# Side-chain swaps in a minibinder against a cyclic nucleotide-binding domain protein

The target was a cyclic nucleotide-binding domain-containing protein from Verrucomicrobiae.

Target sequence: MSRLLELAGDAPEIHFAPGEVLIEEGVPFPDLYILKEGEVEIRRDMLSIGKISKKGSAIGEMSALLGIAPTATAIALTPCTFAVVKNASAFVCDNHEVTLEIARNLAHRLSWMTRTYVEQIYDDI

Starting binder sequence: NKKKKKKKKIVAQLIKAAESLAEAVDENSDSSDDDGDSSSSSNKTLLLLVLSTIEQQKSLLAESDDPKLADRLMSYLQLI

Predicted complex (target, then binder):
């Protein structure tokens, strides 16, 4: 079980069928979803801009931490199950192990995103 | 061609910075020291560093070869 899921403890689950929208661009999302199972597509302007399938991946924490509405939409590609943590900013800021785990996840995703950008600009196929 | 080469160099620097940050964060998960005050304060400082690095790279990518793609990828990063 991933560290973030362990830290979430008994958080309730939410389930999505394929094609259901988890998080909609422009709609405030103050909570945190933590992926337990399934695959999520991130879309903007009708274009897939990324996918998430790693168990324990956090979704929505930057919107909550920064106090901004999401700038992309998350959609289930497969049946998905998430742990739901209400008030993500308190969860992240009040629990130093959560703070570290979120920092790790963001740093690794930044590395992945930057590399993906280069690959798509210089070699799409 | 000089303009493309300069943009490739900037992007290579961004990749290196992101990878170095990820390594630093991984290394800090096992701590080095301190607790003076302080796992909570250190971890918050590290999270703020990661967030500020994301903002810096967003600015640099906005001047890249495809700033629209860069903005979409940053939207992905901000959601996840």
């Amino acid at each position: 079980m991933s560290r973030l899921l362990e830290l979430a403890g008994d958080a309730p689950e939410i389930h999505f069928a394929p094609g259901e929208v988890l998080i909609e661009e422009g709609v405030p999302f103050p909570d945190l979803y933590i992926l337990k199972e399934g695959e999520v597509e991130i879309r903007r302007d009708m274009l897939s801009i990324g996918k998430i399938s790693k168990k324990g991946s956090a979704i929505g924490e930057m919107s909550a931490l920064l106090g901004i509405a999401p700038t992309a939409t998350a959609i289930a590609l497969t049946p998905c199950t998430f742990a739901v943590v209400k008030n993500a900013s308190a969860f992240v800021c009040d629990n130093h192990e959560v703070t570290l785990e979120i920092a790790r996840n963001l740093a690794h995703r930044l590395s992945w995103m930057t590399r993906t950008y280069v690959e798509q600009i210089y070699d799409d196929i | 061609n000089k303009k493309k080469k300069k943009k490739k160099k900037i992007v290579a620097q961004l990749i290196k910075a992101a990878e170095s940050l990820a390594e630093a964060v991984d290394e800090n998960s096992d701590s080095s020291d301190d607790d003076g005050d302080s796992s909570s304060s250190s971890n918050k400082t590290l999270l703020l560093l990661v967030l500020s690095t994301i903002e810096q790279q967003k600015s640099l990518l906005a001047e890249s070869d495809d700033p629209k793609l860069a903005d979409r990828l940053m939207s992905y990063l901000q959601l996840i």

All structures and changes in binding described here came from prediction, not measurement.

## 1. Ser29Ala, Arg72Lys and Leu79Ala

Binder Leu79, in the C-terminal tail, occupied a pocket of target Ile23, Ile42, Ile59, Ala72 and Ala74 and made a backbone hydrogen bond with Gly60. Binder Arg72 lay against target Ile49, while Ser29 grazed target Leu100 and Arg104.

The swaps were together predicted to be deleterious, and the starting design was kept. No reliable bound structure emerged. Alanine may have underfilled the hydrophobic pocket, although its effect was not isolated.

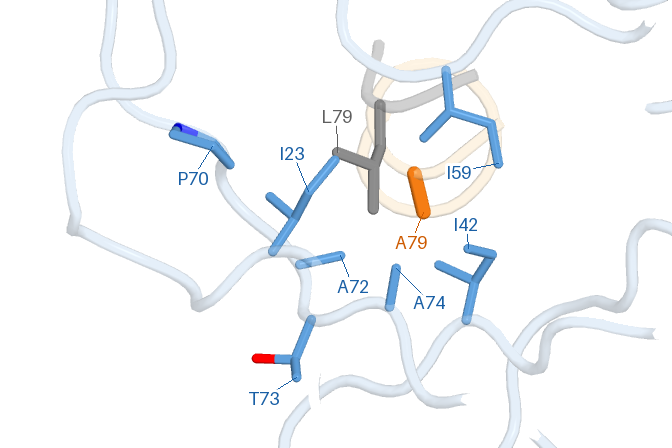
Leu79Ala laid onto the earlier pose, with the old side chain gray, the new one orange and target residues, including Ile23, Ile42 and Ile59, blue. The close-ups each come from a single predicted structure, whose polar contacts are dashed; the description keeps to bonds found in a majority of the models.

## 2. Tyr76Gln

In the binder's third helix, Tyr76 contacted target Ile42, Ile49, Gly50, Ile52 and Trp112 and hydrogen-bonded to the Lys51 backbone.

With glutamine, predicted affinity was lower than for the starting design, and the binder's placement was uncertain. Where the ring was so well surrounded, a smaller polar side chain probably could not replace its packing.

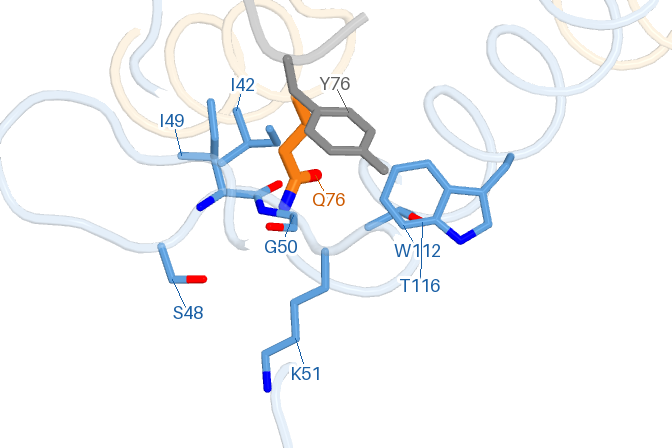
Tyr76Gln laid onto the earlier pose, near target Ile42, Ile49, Lys51 and Trp112.

## 3. Ser40His, Lys44Thr and Met74Phe

In the binder's second helix, Ser40 brushed target His96, and Lys44 lay against target Cys93, hydrogen-bonding to its backbone. Met74, in the third helix, touched target Met113.

The combination was predicted to be neutral and was not retained. His40 rested on target His96 and Phe74 reached target Leu110 as well as Met113, but Thr44 gave up the hydrogen bond. Gains and losses may have cancelled.

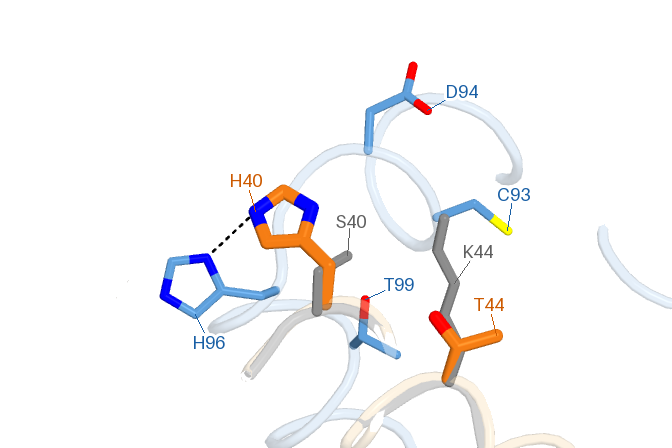
Ser40His and Lys44Thr beside target Cys93, Asp94, His96 and Thr99.

## 4. Val11Ala

Val11, in the binder's first helix, sat against target Tyr117 and Val118.

Trimming it to alanine left predicted affinity about the same, so the starting design stayed. Ala11 touched target Val118 and Tyr122, and contacts shifted elsewhere along the helix. Valine's extra bulk apparently offered no net advantage.

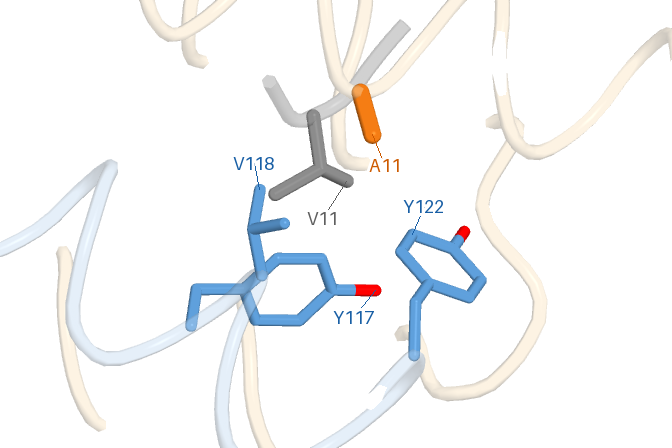
Val11Ala with target Tyr117, Val118 and Tyr122.

## 5. Val25Ile and Ser39Gln

Binder Val25, in the first helix, met target Arg104, and binder Ser39, in the second, met target His96.

Lengthening both was predicted to be neutral, and the design was set aside. Each new side chain kept its predecessor's partner, suggesting that these positions had room for added atoms but gained little from them.

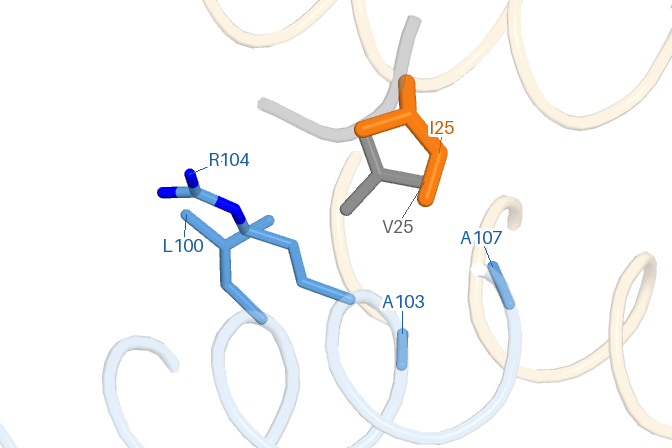
Val25Ile among target Leu100, Ala103, Arg104 and Ala107.

## 6. Asn43Gln, Leu61Ser and Tyr76Trp

Binder Asn43 hydrogen-bonded to the target's His96 backbone and touched Thr99 and Leu100. Farther along the second helix, Leu61 covered target Met113 and Tyr117, while binder Tyr76 occupied the site around target Ile49.

This design was predicted to bind far more weakly than the start and could not be placed reliably. Lost hydrophobic cover, an oversized ring or a displaced amide could each have contributed.

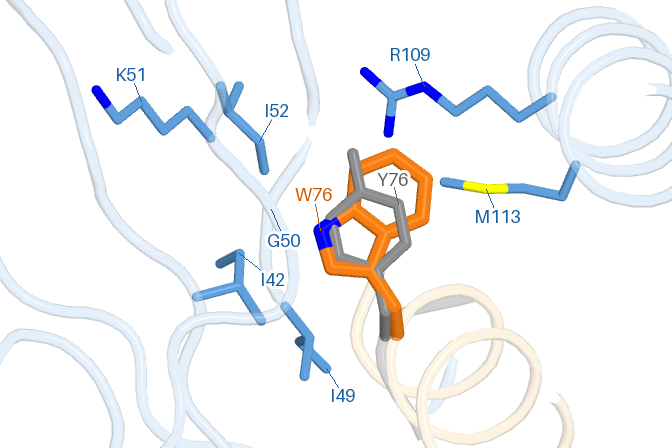
Tyr76Trp near target Ile42, Ile49, Ile52 and Arg109.

## 7. Leu61Phe, Ala70Val and Leu79Met

Binder Leu61 and Ala70 both contacted target Tyr117, and binder Leu79 filled the isoleucine-lined pocket.

The swaps were computed to be unfavorable relative to the start, with no dependable bound structure. All three preserved nonpolar character, so a mismatch of shape was a plausible cause, though its location was unresolved.

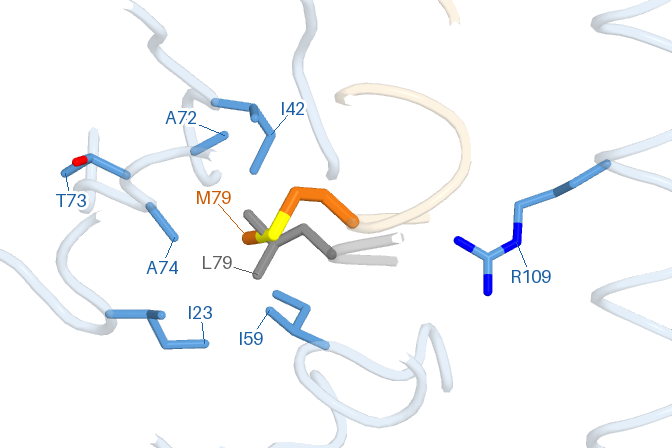
Leu79Met with target Ile23, Ile42, Ile59 and Ala74.

## 8. Ser64Asp

Ser64, in the loop after the binder's second helix, touched and hydrogen-bonded to target Tyr117.

Aspartate alone was predicted to be deleterious, leaving the start as the best design so far. A carboxylate can accept a hydrogen bond from tyrosine but is costly to desolvate. The modelled complex was too uncertain to show whether that mattered.

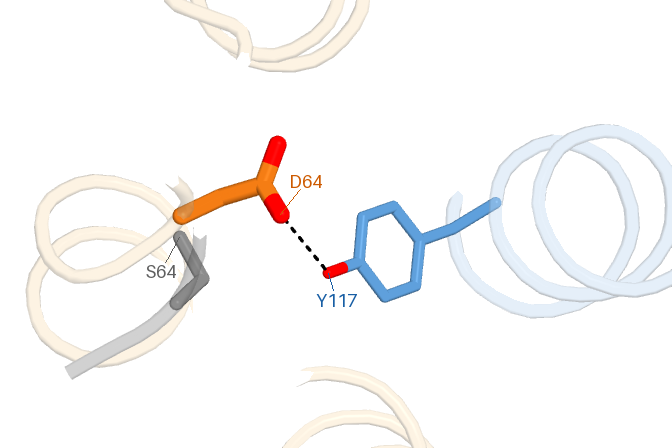
Ser64Asp beside target Tyr117.

## 9. Leu14Ile, Ser29Ala and Ile80Val

In the binder's first helix, Leu14 skimmed target Thr114, and Ser29 skimmed target Leu100 and Arg104. The binder's last residue, Ile80, contacted target Ile42, Ile52 and Arg109.

Predicted affinity fell below that of the start, and no clear binding geometry was found. A shorter terminal side chain or β-branching within the helix might have been responsible.

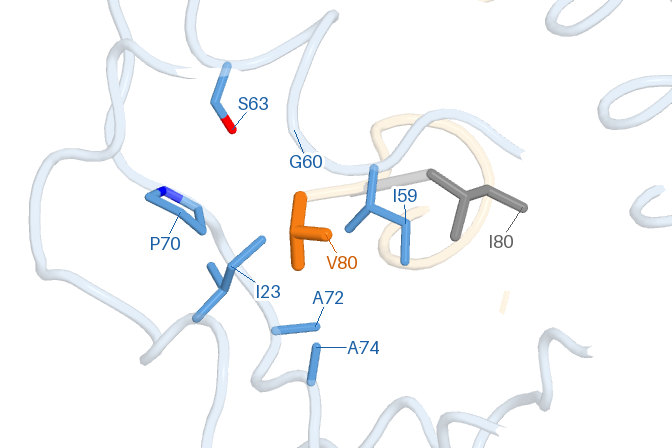
Ile80Val laid onto the earlier pose, near target Ile23, Ile59, Pro70 and Ala72.

## 10. Lys7Arg, Ser39Gln and Ser64Asp

Lys7, early in the binder's first helix, scarcely reached target Tyr122. Binder Ser39 touched target His96, and binder Ser64 hydrogen-bonded to target Tyr117.

This design was predicted to bind far more tightly and became the best design so far. Arg7 lay on target Ile121 and formed a salt bridge with Asp124, while binder Gln39 and Asp64 kept the earlier partners. Binder Lys4 gained target Asp124, and binder Ile10 and Leu14 gained target Tyr117, as some other first-helix contacts lapsed.

Ser64Asp alone had been computed to be unfavorable and Ser39Gln had belonged to a neutral pair. Arginine was therefore the likeliest contributor, but the swaps may have depended on one another.

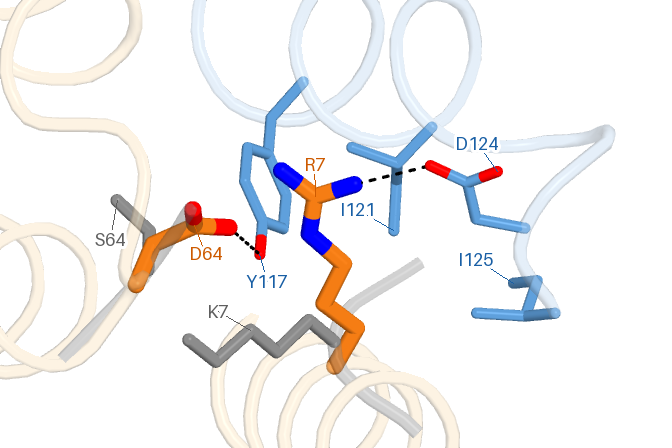
Lys7Arg and Ser64Asp with target Tyr117, Ile121, Asp124 and Ile125.

## 11. Arg7Gln, Lys44Arg and Leu61Lys

Binder Arg7 paired with target Asp124, Lys44 hydrogen-bonded to the target's Cys93 backbone, and Leu61 covered target Met113 and Tyr117.

Replacing them was computed to be strongly unfavorable against design 10, and no trustworthy complex resulted. Glutamine cannot form a salt bridge, and lysine at 61 brought charge to a hydrophobic contact, so either could have been costly.

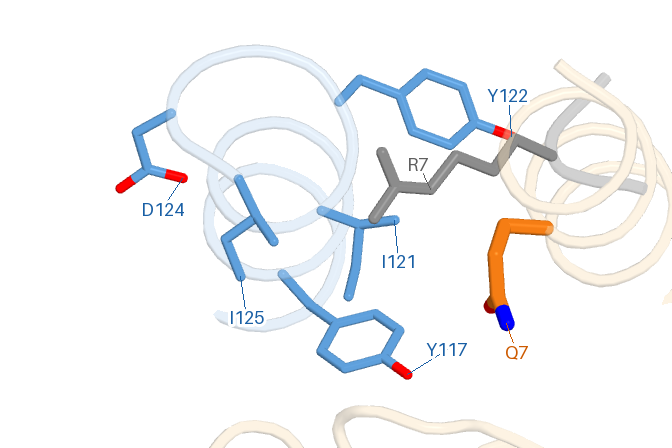
Arg7Gln near target Ile121, Tyr122 and Asp124.

## 12. Gln57Asp and Tyr76Gln

Gln57, in the binder's second helix, lay against target Leu110 and Met113. In the best design so far, binder Tyr76 made only glancing contact with target Arg109.

The pair was predicted to be beneficial and was carried forward. Asp57 kept the same partners, and Gln76 only brushed target Ile49 and Arg109, so the contacts did not explain the gain. Unlike in design 2, the tyrosine had little packing to lose, which probably made it replaceable.

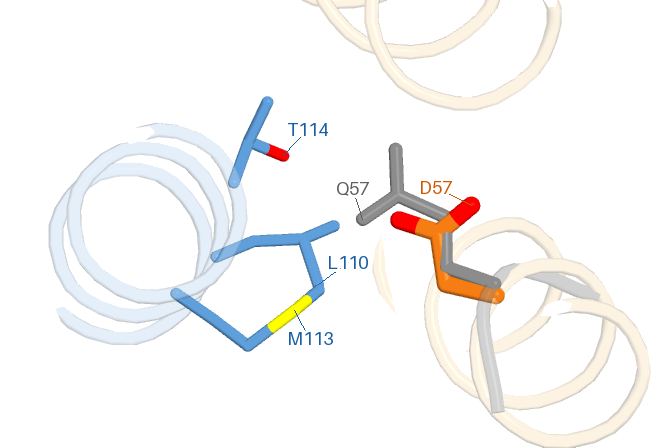
Gln57Asp beside target Leu110, Met113 and Thr114.

## 13. Leu14Phe, Ala18Asn and Ile80Val

Binder Leu14 touched target Tyr117, while Ala18, a turn along the binder's helix, had no consistent partner. Binder Ile80 contacted target Ile42, Ile52 and Ile59, and its backbone hydrogen-bonded to Arg109.

Predicted affinity was far lower than for design 12. Phe14 added target Thr114, Asn18 hardly engaged, and Val80 exchanged target Ile52 for Ile23 and lost the hydrogen bond. Positions 14 and 80 had also changed together in design 9, which implicated both without separating them.

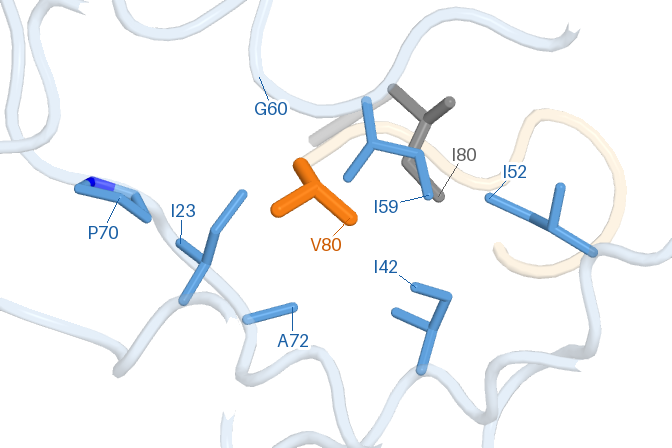
Ile80Val among target Ile23, Ile42, Ile52 and Ile59.

## 14. Val11Ala

In the best design so far, binder Val11 still sat against target Tyr117 and Val118.

Here alanine was computed to be favorable, and it was retained. Ala11 kept target Tyr117, while binder Leu14 gained target Thr114 and binder Ile15 gained target Val118, although some second-helix contacts were lost. The smaller side chain may have let the first helix settle closer. Its neutral prediction in design 4 suggested that the benefit depended on the intervening swaps.

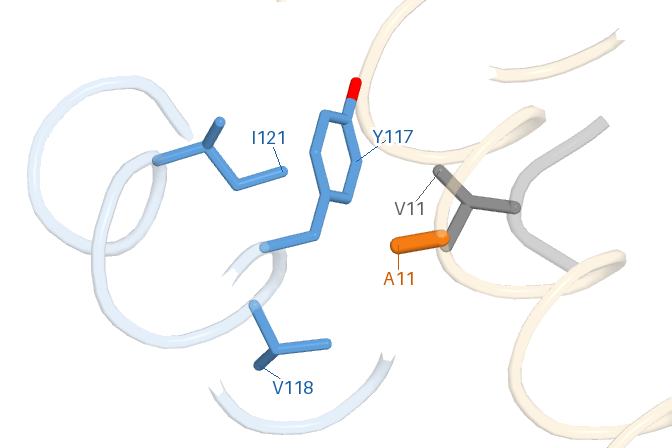
Val11Ala with target Tyr117, Val118 and Ile121.

## 15. Leu14Phe and Asn28Thr

Binder Leu14 now nestled among target Met113, Thr114 and Tyr117, and the backbone of binder Asn28 hydrogen-bonded to target His96.

The design was predicted to bind far more weakly than design 14. Phe14 lost target Thr114, and Thr28 traded the hydrogen bond for contact with target Leu100. Binder Lys4 and Lys8 parted from target Asp124 and Ile125. Both designs containing Phe14 fared badly, hinting that the ring disturbed the helix's fit, though it was never tested alone.

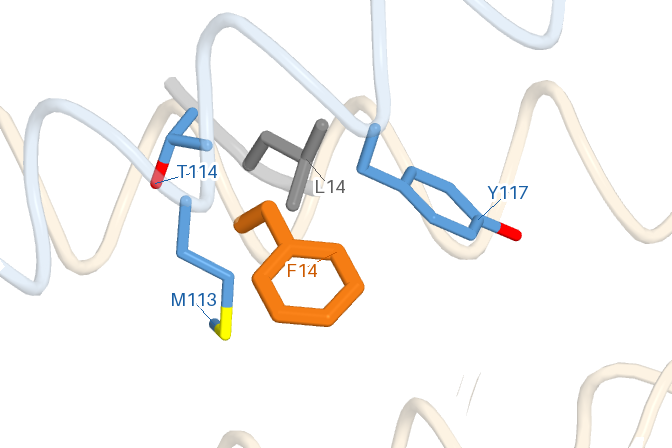
Leu14Phe against target Met113, Thr114 and Tyr117.

## 16. Ile10Phe and Ile80Gln

Binder Ile10 touched target Tyr117. Binder Ile80 now filled the pocket of target Ile23, Ile42, Ile59, Pro70, Ala72 and Ala74, with backbone hydrogen bonds to Met62 and Ser63.

The swaps were predicted to be strongly deleterious and were dropped. The bound arrangement was uncertain. A polar amide probably suited the nonpolar pocket poorly, although crowding by Phe10 could not be excluded.

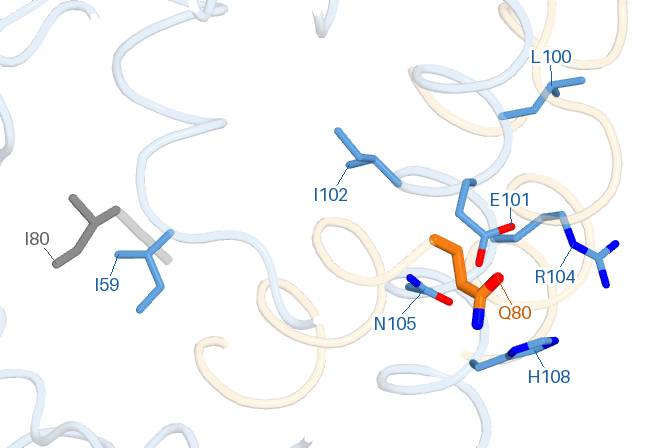
Ile80Gln laid onto the earlier pose, with target residues including Ile59, Ile102 and Asn105.

## The final design and what the target favored

Design 14 was the best overall and was predicted to bind far more tightly than the start. It carried Lys7Arg, Val11Ala, Ser39Gln, Gln57Asp, Ser64Asp and Tyr76Gln.

Final binder sequence: NKKKKKRKKIAAQLIKAAESLAEAVDENSDSSDDDGDSQSSSNKTLLLLVLSTIEQDKSLLAEDDDPKLADRLMSQLQLI

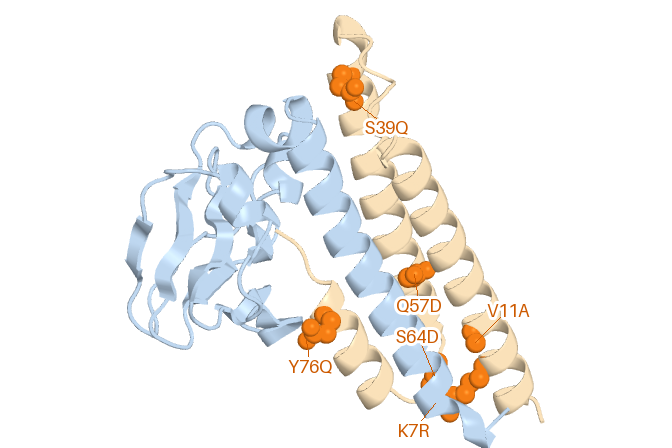
The final complex, with the target pale blue, the binder pale orange and side chains that differ from the start as orange spheres.

The predictions favored aliphatic packing around target Met113 and Tyr117, supplied by binder Ile10, Leu14, Leu61, Leu69 and Leu73, with a small alanine at 11. They also favored arginine at binder position 7, opposite target Asp124. Binder Leu47, Val50, Leu51 and Ile54 extended the nonpolar face, while Gln39, Ser40, Asn43 and Asp64 provided hydrogen bonds. The target pocket around Ile23, Ile42 and Ile59 appeared to prefer a large branched aliphatic residue from the binder's tail, initially Leu79 and finally Ile80.

The predictions disfavored designs that shortened those tail residues or made position 80 polar, replaced leucine at 14 or 61, or removed the charge at 7, although all of that evidence came from combined swaps. Ala11, Asp64 and Gln76 accompanied higher predicted affinity only alongside other changes, so a swap was worth reconsidering once the modelled contacts around it had shifted.